Target, a DUF1844 domain-containing protein from the Cyanobacteriota/Melainabacteria group: MRNDSDTNIAVPIAQDRLQGLEQELLAAETKYGLQSGEAGLALMALVEFLQTRPGNEERIKRLNERIDEIYEIYKAACEE

Starting nanobody, numbered sequentially along the chain: QVQLVESGGGLVQPGGSLRLSCAASGFTLSNYWNYWVRQAPGKGPEWLSHMLSTPSNTKYTDSVKGRFTISRDNAKNTLYLQMNSLKPDDTAVYYCVAISILEIGLQYWGQGTQVTVSS

Predicted structure:
Amino acid sequence: MRNDSDTNIAVPIAQDRLQGLEQELLAAETKYGLQSGEAGLALMALVEFLQTRPGNEERIKRLNERIDEIYEIYKAACEE
Amino acid sequence: QVQLVESGGGLVQPGGSLRLSCAASGFTLSNYWNYWVRQAPGKGPEWLSHMLSTPSNTKYTDSVKGRFTISRDNAKNTLYLQMNSLKPDDTAVYYCVAISILEIGLQYWGQGTQVTVSS
Repeated sequence: MRNDSDTNIAVPIAQDRLQGLEQELLAAETKYGLQSGEAGLALMALVEFLQTRPGNEERIKRLNERIDEIYEIYKAACEE
Repeated sequence: QVQLVESGGGLVQPGGSLRLSCAASGFTLSNYWNYWVRQAPGKGPEWLSHMLSTPSNTKYTDSVKGRFTISRDNAKNTLYLQMNSLKPDDTAVYYCVAISILEIGLQYWGQGTQVTVSS
């Protein structure tokens, strides 16, 4: 029941969600750094959303490359 | 509280298949980086495969690529490793591992499940 679906159509709702995820990524990057775990979580959430929509394959590839970079930092920290 | 439990290992003939499961409790797997590693008798640990966010971010070591498939069921909080075309060299204890994204240096390991491939 509780959402604003009566004032939105499906396309604007999806665009609002995407914009929110992008803002969360920028906030995490700004506060914690580009290679922080917080940026990693925000990147993962953005990829998860983008994979539900066609036409994002190249963007998803670039975001996953960033996730890979952060992962390698964190995995290396566990090995020492 | 926090636990990873592997299951699905066993004795299988060469060419056979097994599906390993890794059930997590006390935390949400999809908020962690997940991977499989195995340790054969007399050898060091060998990283096999990881899934970092979604199936679009999976990677495999060359020795298992094309034969093994990592997957995750988020509703069941369970990581899987589908192993096909098994060879005697795949004999090992298989472990799942979850690396914390927010607490650098923290990871959890399961206790392992034995896979034996023998004719």

Every structure and binding outcome here is predicted by computation, and none has been measured.

## Step 1: Two CDR2 side chains

Q: What happens when the binder's Leu52 goes to Phe and Thr54 to Ile?

A: Predicted affinity falls sharply, and no reliable pose emerges. Leu52 originally rests against target Ile67, Asp68 and Tyr71, where a ring may be too bulky. Thr54 hydrogen-bonds to target Gln51, which isoleucine's side chain cannot do. The starting design remains the reference.

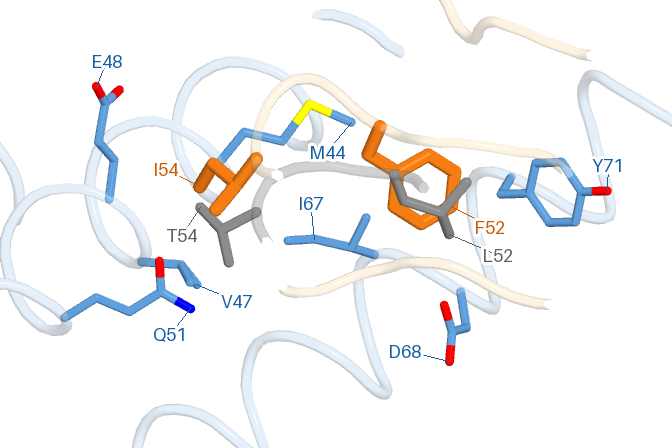
Leu52 to Phe and Thr54 to Ile near target Gln51, Ile67 and Tyr71, with old side chains gray, new ones orange and target residues blue. Dashes in these pictures mark polar contacts in a single prediction; the text goes by what most predictions agree on, which may be fewer bonds.

## Step 2: Positions 57 and 106

Q: How does the binder fare with Asn57 to Leu and Leu106 to Asp?

A: It is much less likely to bind, by the model, and its placement becomes uncertain. Leucine cannot reproduce Asn57's hydrogen bond to target Asp68, while Asp106 adds charge where leucine only grazed target Cys78. Neither substitution is kept.

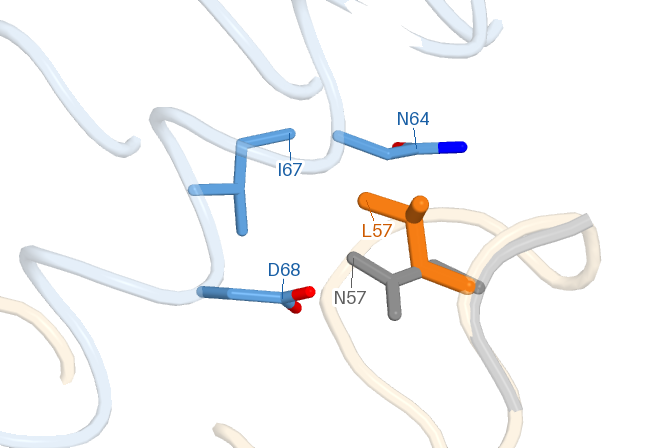
Asn57 to Leu, overlaid on the earlier pose, near target Asn64, Ile67 and Asp68.

## Step 3: Two CDR1 side chains

Q: What do Ser30 to Arg and Trp33 to Phe do?

A: Predicted affinity rises, making this the reference. Ser30 hardly reached target Met44, whereas Arg30 forms a salt bridge with target Glu48. Phe33 gives up target Ile67 but keeps Met44, Ile70, Tyr71 and Tyr74, and binder Asn31 now meets target Leu41. The charge pairing plausibly helps, though neither substitution is tested alone.

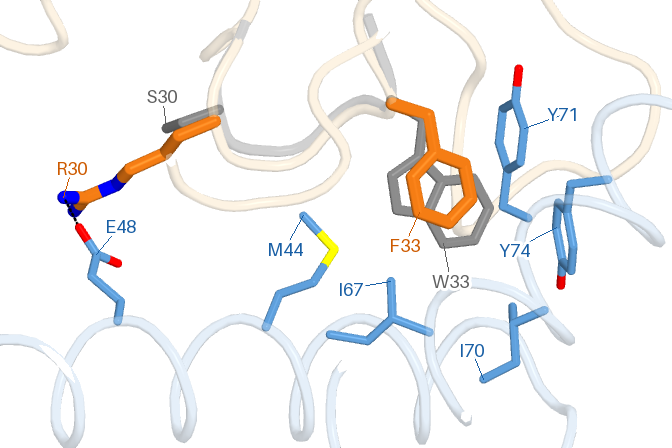
Ser30 to Arg and Trp33 to Phe near target Glu48, Ile70, Tyr71 and Tyr74.

## Step 4: Neighbors in CDR1

Q: Does the binder accept Tyr32 to Arg with Phe33 to Leu?

A: The pair is predicted to be severely damaging, leaving no dependable pose. Tyr32 only brushed target Met44, but Phe33 lay against a broad hydrophobic patch that leucine may cover poorly. The reference stands.

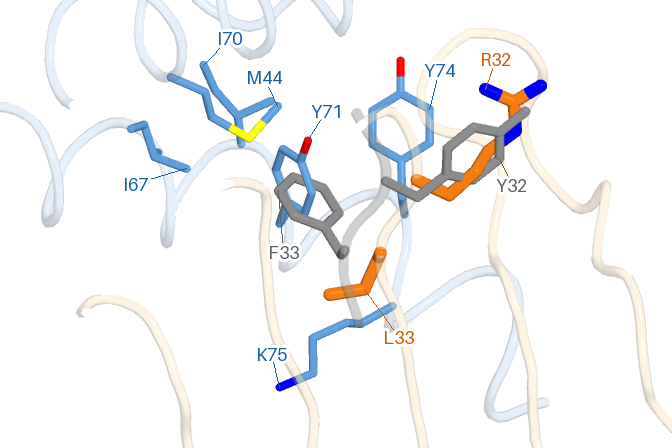
Tyr32 to Arg and Phe33 to Leu near target Met44, Tyr71 and Tyr74.

## Step 5: Positions 56 and 104

Q: What follows from Ser56 to Tyr and Ile104 to Pro?

A: The modelled interaction gets far weaker, with no trustworthy pose. In the reference, Ser56 hydrogen-bonds to target Gln51 and Asn64, and Ile104 leans on target Tyr74 and Ala77. Tyrosine may crowd the first site, and proline may distort CDR3.

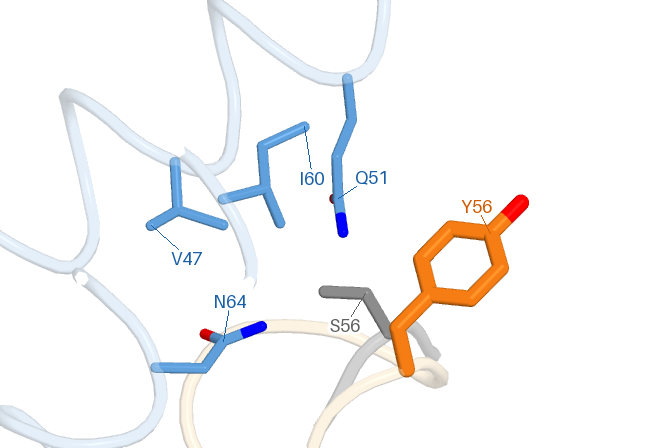
Ser56 to Tyr near target Gln51, Ile60 and Asn64.

## Step 6: Position 56 alone

Q: And Ser56 to Tyr by itself?

A: Predicted affinity falls, though less steeply. The ring touches target Gln51, but the hydrogen bonds to Gln51 and Asn64 disappear. Since a pose survives, Pro104 probably added to the previous loss. Ser56 stays.

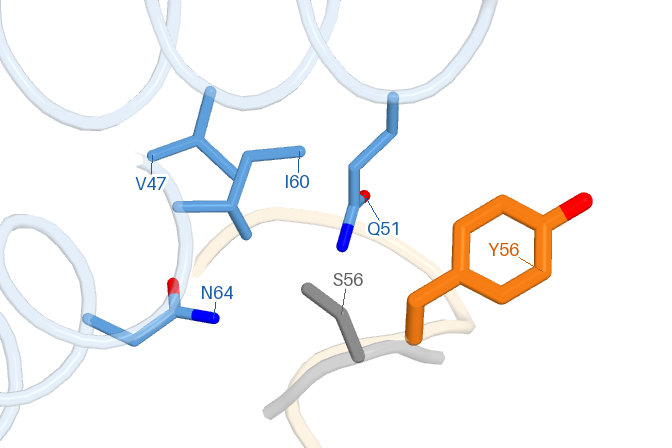
Ser56 to Tyr beside target Val47, Gln51 and Asn64.

## Step 7: Lysine and histidine

Q: How do Phe33 to Lys and Thr54 to His work out?

A: The model finds binding much less likely and cannot settle on a pose. Lysine would bring charge into the hydrophobic patch around target Ile70, and histidine may not fit threonine's spot beside target Glu48 and Gln51. Both are dropped.

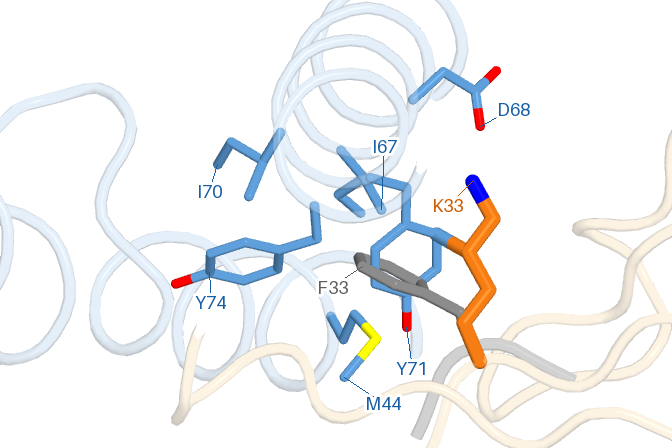
Phe33 to Lys near target Met44, Ile70, Tyr71 and Tyr74.

## Step 8: Tryptophan and asparagine

Q: What about Phe33 to Trp with Thr54 to Asn?

A: Predicted affinity falls a long way, without a credible pose. Trp33 sat against the target in the starting design, so suspicion leans toward Asn54, which is polar but lacks threonine's branched shape for meeting target Glu48 and Gln51. The reference holds.

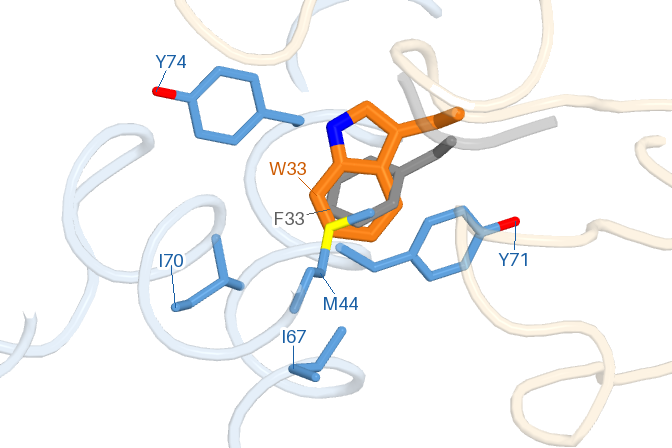
Phe33 to Trp near target Met44, Ile67, Tyr71 and Tyr74.

## Step 9: Two hydroxyls

Q: What is the effect of Arg30 to Ser and Leu52 to Thr?

A: The modelled interaction becomes much weaker, so both are discarded. The salt bridge to target Glu48 goes, and Thr52 retains target Ile67 but not Asp68 or Tyr71. Binder Tyr35 picks up target Tyr71 and Lys75, while Thr54 loses its bond to target Gln51, suggesting a shifted fit.

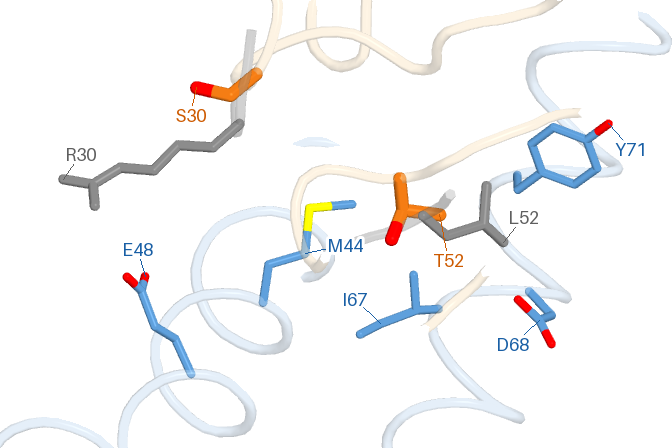
Arg30 to Ser and Leu52 to Thr near target Glu48, Ile67 and Tyr71.

## Step 10: Aromatics in CDR2

Q: Where do His50 to Phe and Asn57 to Tyr lead?

A: Together they are predicted to be highly damaging, and the reference is unchanged. Phe50 still meets target Tyr71, and Tyr57 hydrogen-bonds to target Asp68, though no longer to Asn64. Binder Asn31, Phe33 and Leu52 lose contacts, so the larger rings may displace the nanobody.

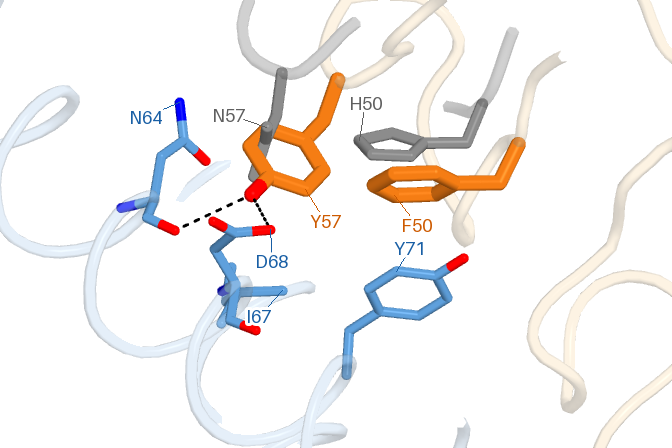
His50 to Phe and Asn57 to Tyr near target Asn64, Asp68 and Tyr71.

## Step 11: Two serines

Q: What comes of His50 to Ser and Leu52 to Ser?

A: Binding is far less likely, by the model, and no convincing pose remains. Both original side chains press against target Tyr71, and serines are probably too short to reach it. Neither carries forward.

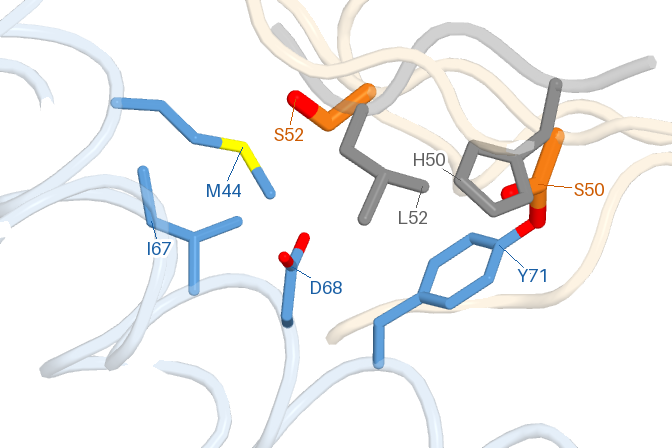
His50 to Ser and Leu52 to Ser near target Ile67, Asp68 and Tyr71.

## Step 12: Positions 56 and 102

Q: How does the binder respond to Ser56 to Thr and Leu102 to Tyr?

A: The modelled interaction gets stronger, and this becomes the reference. Thr56 loses the bond to target Gln51, keeps those to Asn64 and reaches Ile60, plausibly through its added methyl. Tyr102 holds target Leu41 but gives up Gly37 and Glu38, and binder Ile101 also sheds contacts. The credit cannot be divided between the two.

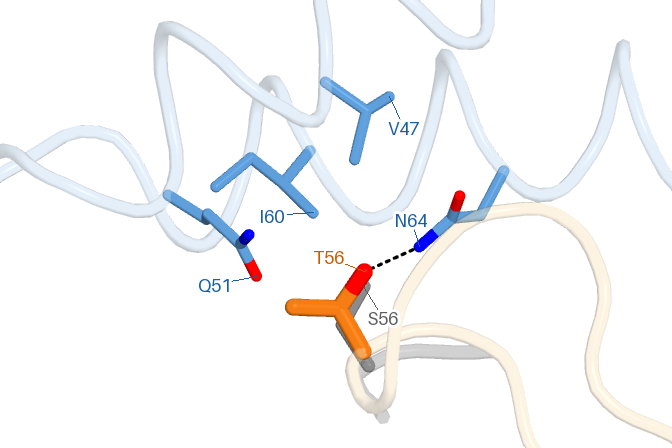
Ser56 to Thr near target Gln51, Ile60 and Asn64.

## Step 13: Similar chemistry

Q: Are Arg30 to Lys and Leu52 to Val tolerated?

A: Predicted affinity falls, and the reference stays. Lys30 preserves the salt bridge to target Glu48, but the shorter Val52 loses target Asp68. Binder Thr56 trades target Ile60 and Asn64 for Gln51, hinting that leucine's length helps seat CDR2.

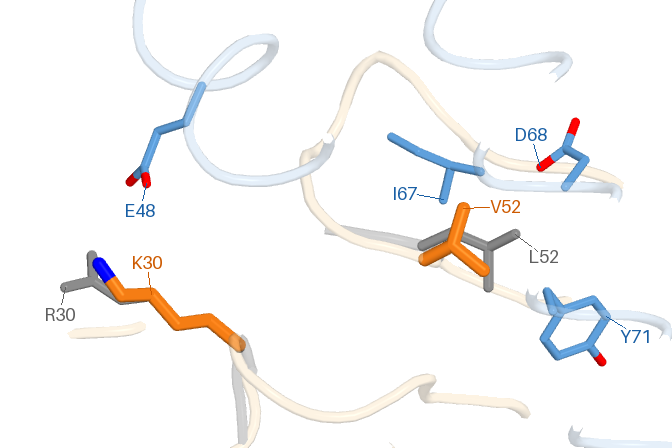
Arg30 to Lys and Leu52 to Val near target Glu48, Ile67 and Asp68.

## Step 14: Position 100

Q: What does Ser100 to Gly do?

A: It is predicted to be strongly damaging, so Ser100 stays. Either residue only skims target Tyr74. CDR3 gains hydrogen bonds to target Tyr74 and Cys78, while Thr56 loses target Ile60. These contacts hardly explain the loss, though glycine may loosen the loop.

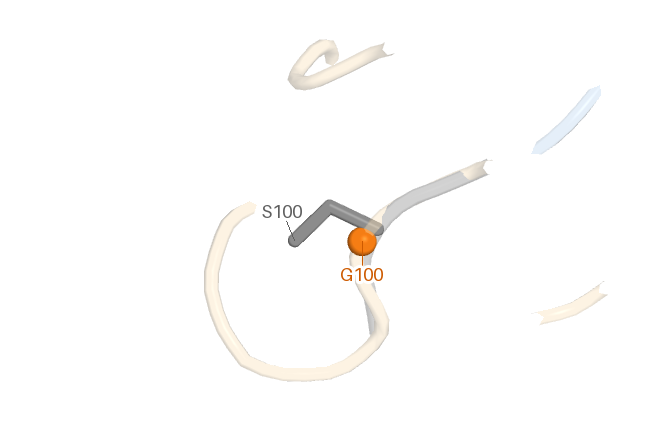
Ser100 to Gly, with no target residue close enough to draw.

## Step 15: Positions 52 and 106

Q: What happens with Leu52 to Pro and Leu106 to Tyr?

A: The modelled interaction weakens, and both are set aside. Pro52 makes no consistent target contact, abandoning Ile67, Asp68 and Tyr71, while Tyr106 stays as marginal to target Cys78 as leucine was. Binder Tyr35 gains target Tyr71, apparently without making up the difference.

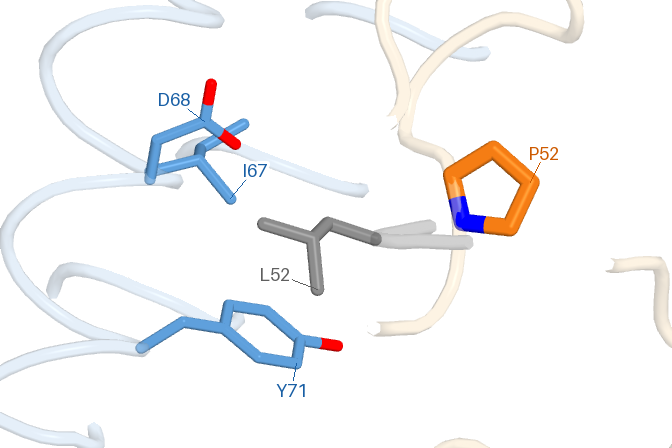
Leu52 to Pro near target Ile67, Asp68 and Tyr71.

## Step 16: Position 31

Q: How does Asn31 to Leu fare?

A: Predicted affinity falls steeply, so Asn31 is retained. Although leucine seems a natural partner for target Leu41, it makes less contact there than asparagine did, and Thr56 loses target Ile60. Fit appears to matter more here than hydrophobicity.

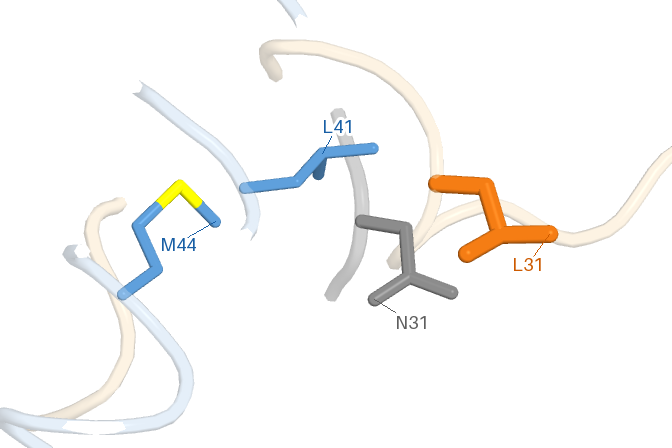
Asn31 to Leu near target Leu41 and Met44.

## Step 17: Position 55

Q: What changes with Pro55 to His?

A: The substitution is predicted to be advantageous and enters the reference. Proline scarcely reached target Gln51, whereas histidine hydrogen-bonds to it. Binder Ser53 also bonds to target Asn64, and Arg30 adds contact with target Glu48, perhaps because CDR2 settles differently without proline.

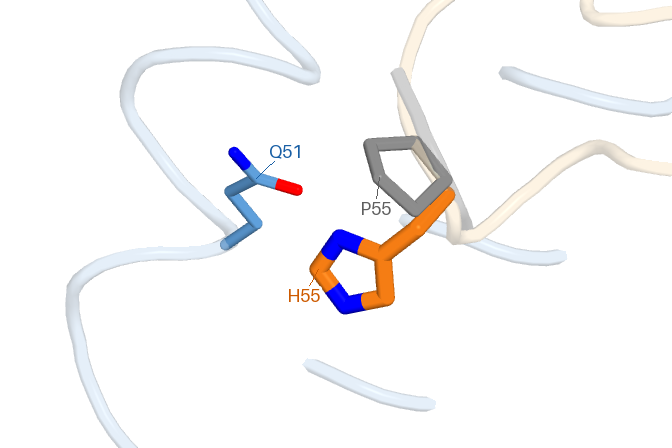
Pro55 to His beside target Gln51.

## Step 18: Position 105

Q: What results from Gly105 to Leu?

A: The binder becomes much less likely to bind, by the model, so Gly105 remains. Glycine grazed target Ala77 and Cys78, and leucine grazes only Ala77. Binder Asn34 and Tyr35 gain target Tyr71, but Arg30, Asn31 and Ser53 lose contacts, suggesting the bulk shifts the pose.

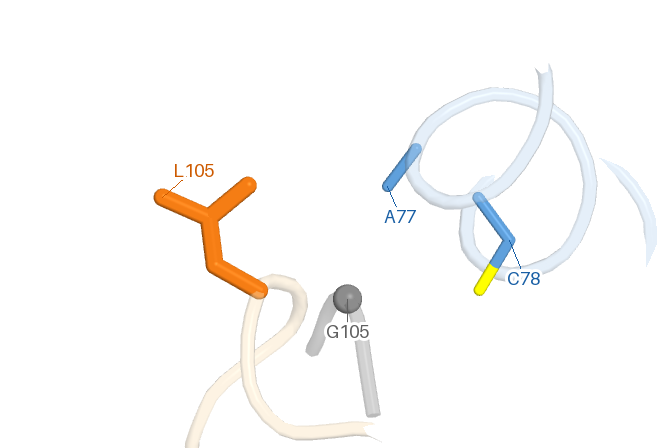
Gly105 to Leu near target Ala77 and Cys78.

## Step 19: Two CDR3 residues

Q: What do Ser100 to Gly and Ile104 to Arg do together?

A: The modelled interaction gets far weaker, and neither is adopted. Arg104 keeps isoleucine's contacts with target Tyr74 and Ala77, but Phe33 loses target Ile70 and Ile99 loses Tyr74. Gly100 alone was already very costly, so arginine's share is unclear.

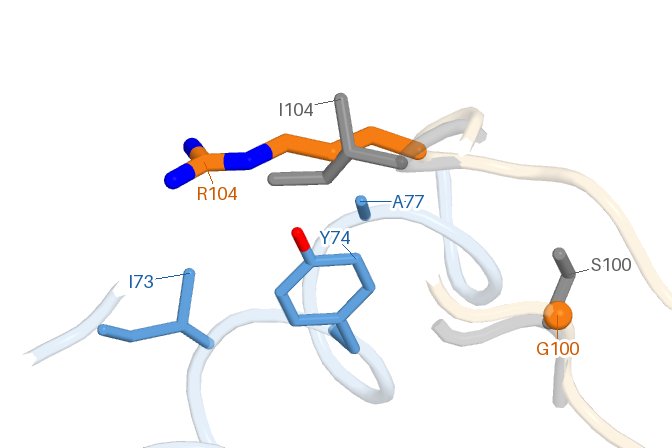
Ser100 to Gly and Ile104 to Arg near target Ile73, Tyr74 and Ala77.

## What this target wants

The best design comes from step 17, carrying Arg30, Phe33, His55, Thr56 and Tyr102, with predicted affinity far above the start: QVQLVESGGGLVQPGGSLRLSCAASGFTLRNYFNYWVRQAPGKGPEWLSHMLSTHTNTKYTDSVKGRFTISRDNAKNTLYLQMNSLKPDDTAVYYCVAISIYEIGLQYWGQGTQVTVSS

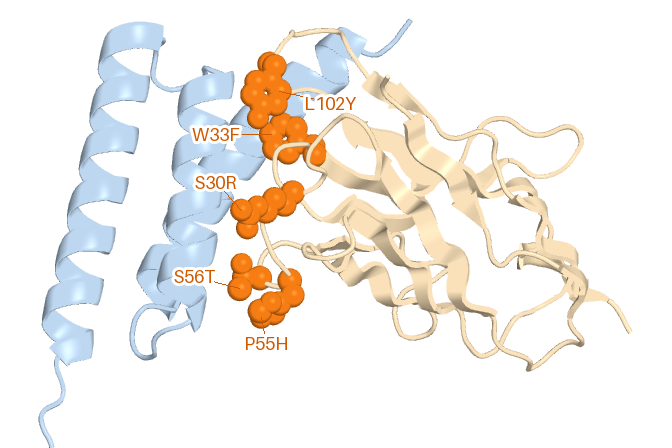
The final complex, with the target pale blue, the binder pale orange and side chains that differ from the start as orange spheres.

The predictions favor a binder that covers the target's helical hydrophobic surface: an aromatic at 33 against Ile70, Tyr71 and Tyr74, His50 and Leu52 against Tyr71, and CDR3's Ile99, Ile101, Tyr102 and Ile104 spanning Leu41 to Cys78.

Around that core, they favor matched polar partners. Binder Arg30 and Lys59 pair with target Glu48 and Asp68, Thr54 and His55 bond to target Gln51, Ser53 and Thr56 to Asn64, and Asn57 to Asp68.

They disfavor tyrosine at 56, leucine at 31 or 105, and glycine at 100. Every variant replacing Leu52 or Thr54 also has lower predicted affinity, although each carries a second substitution, so both are best left in place.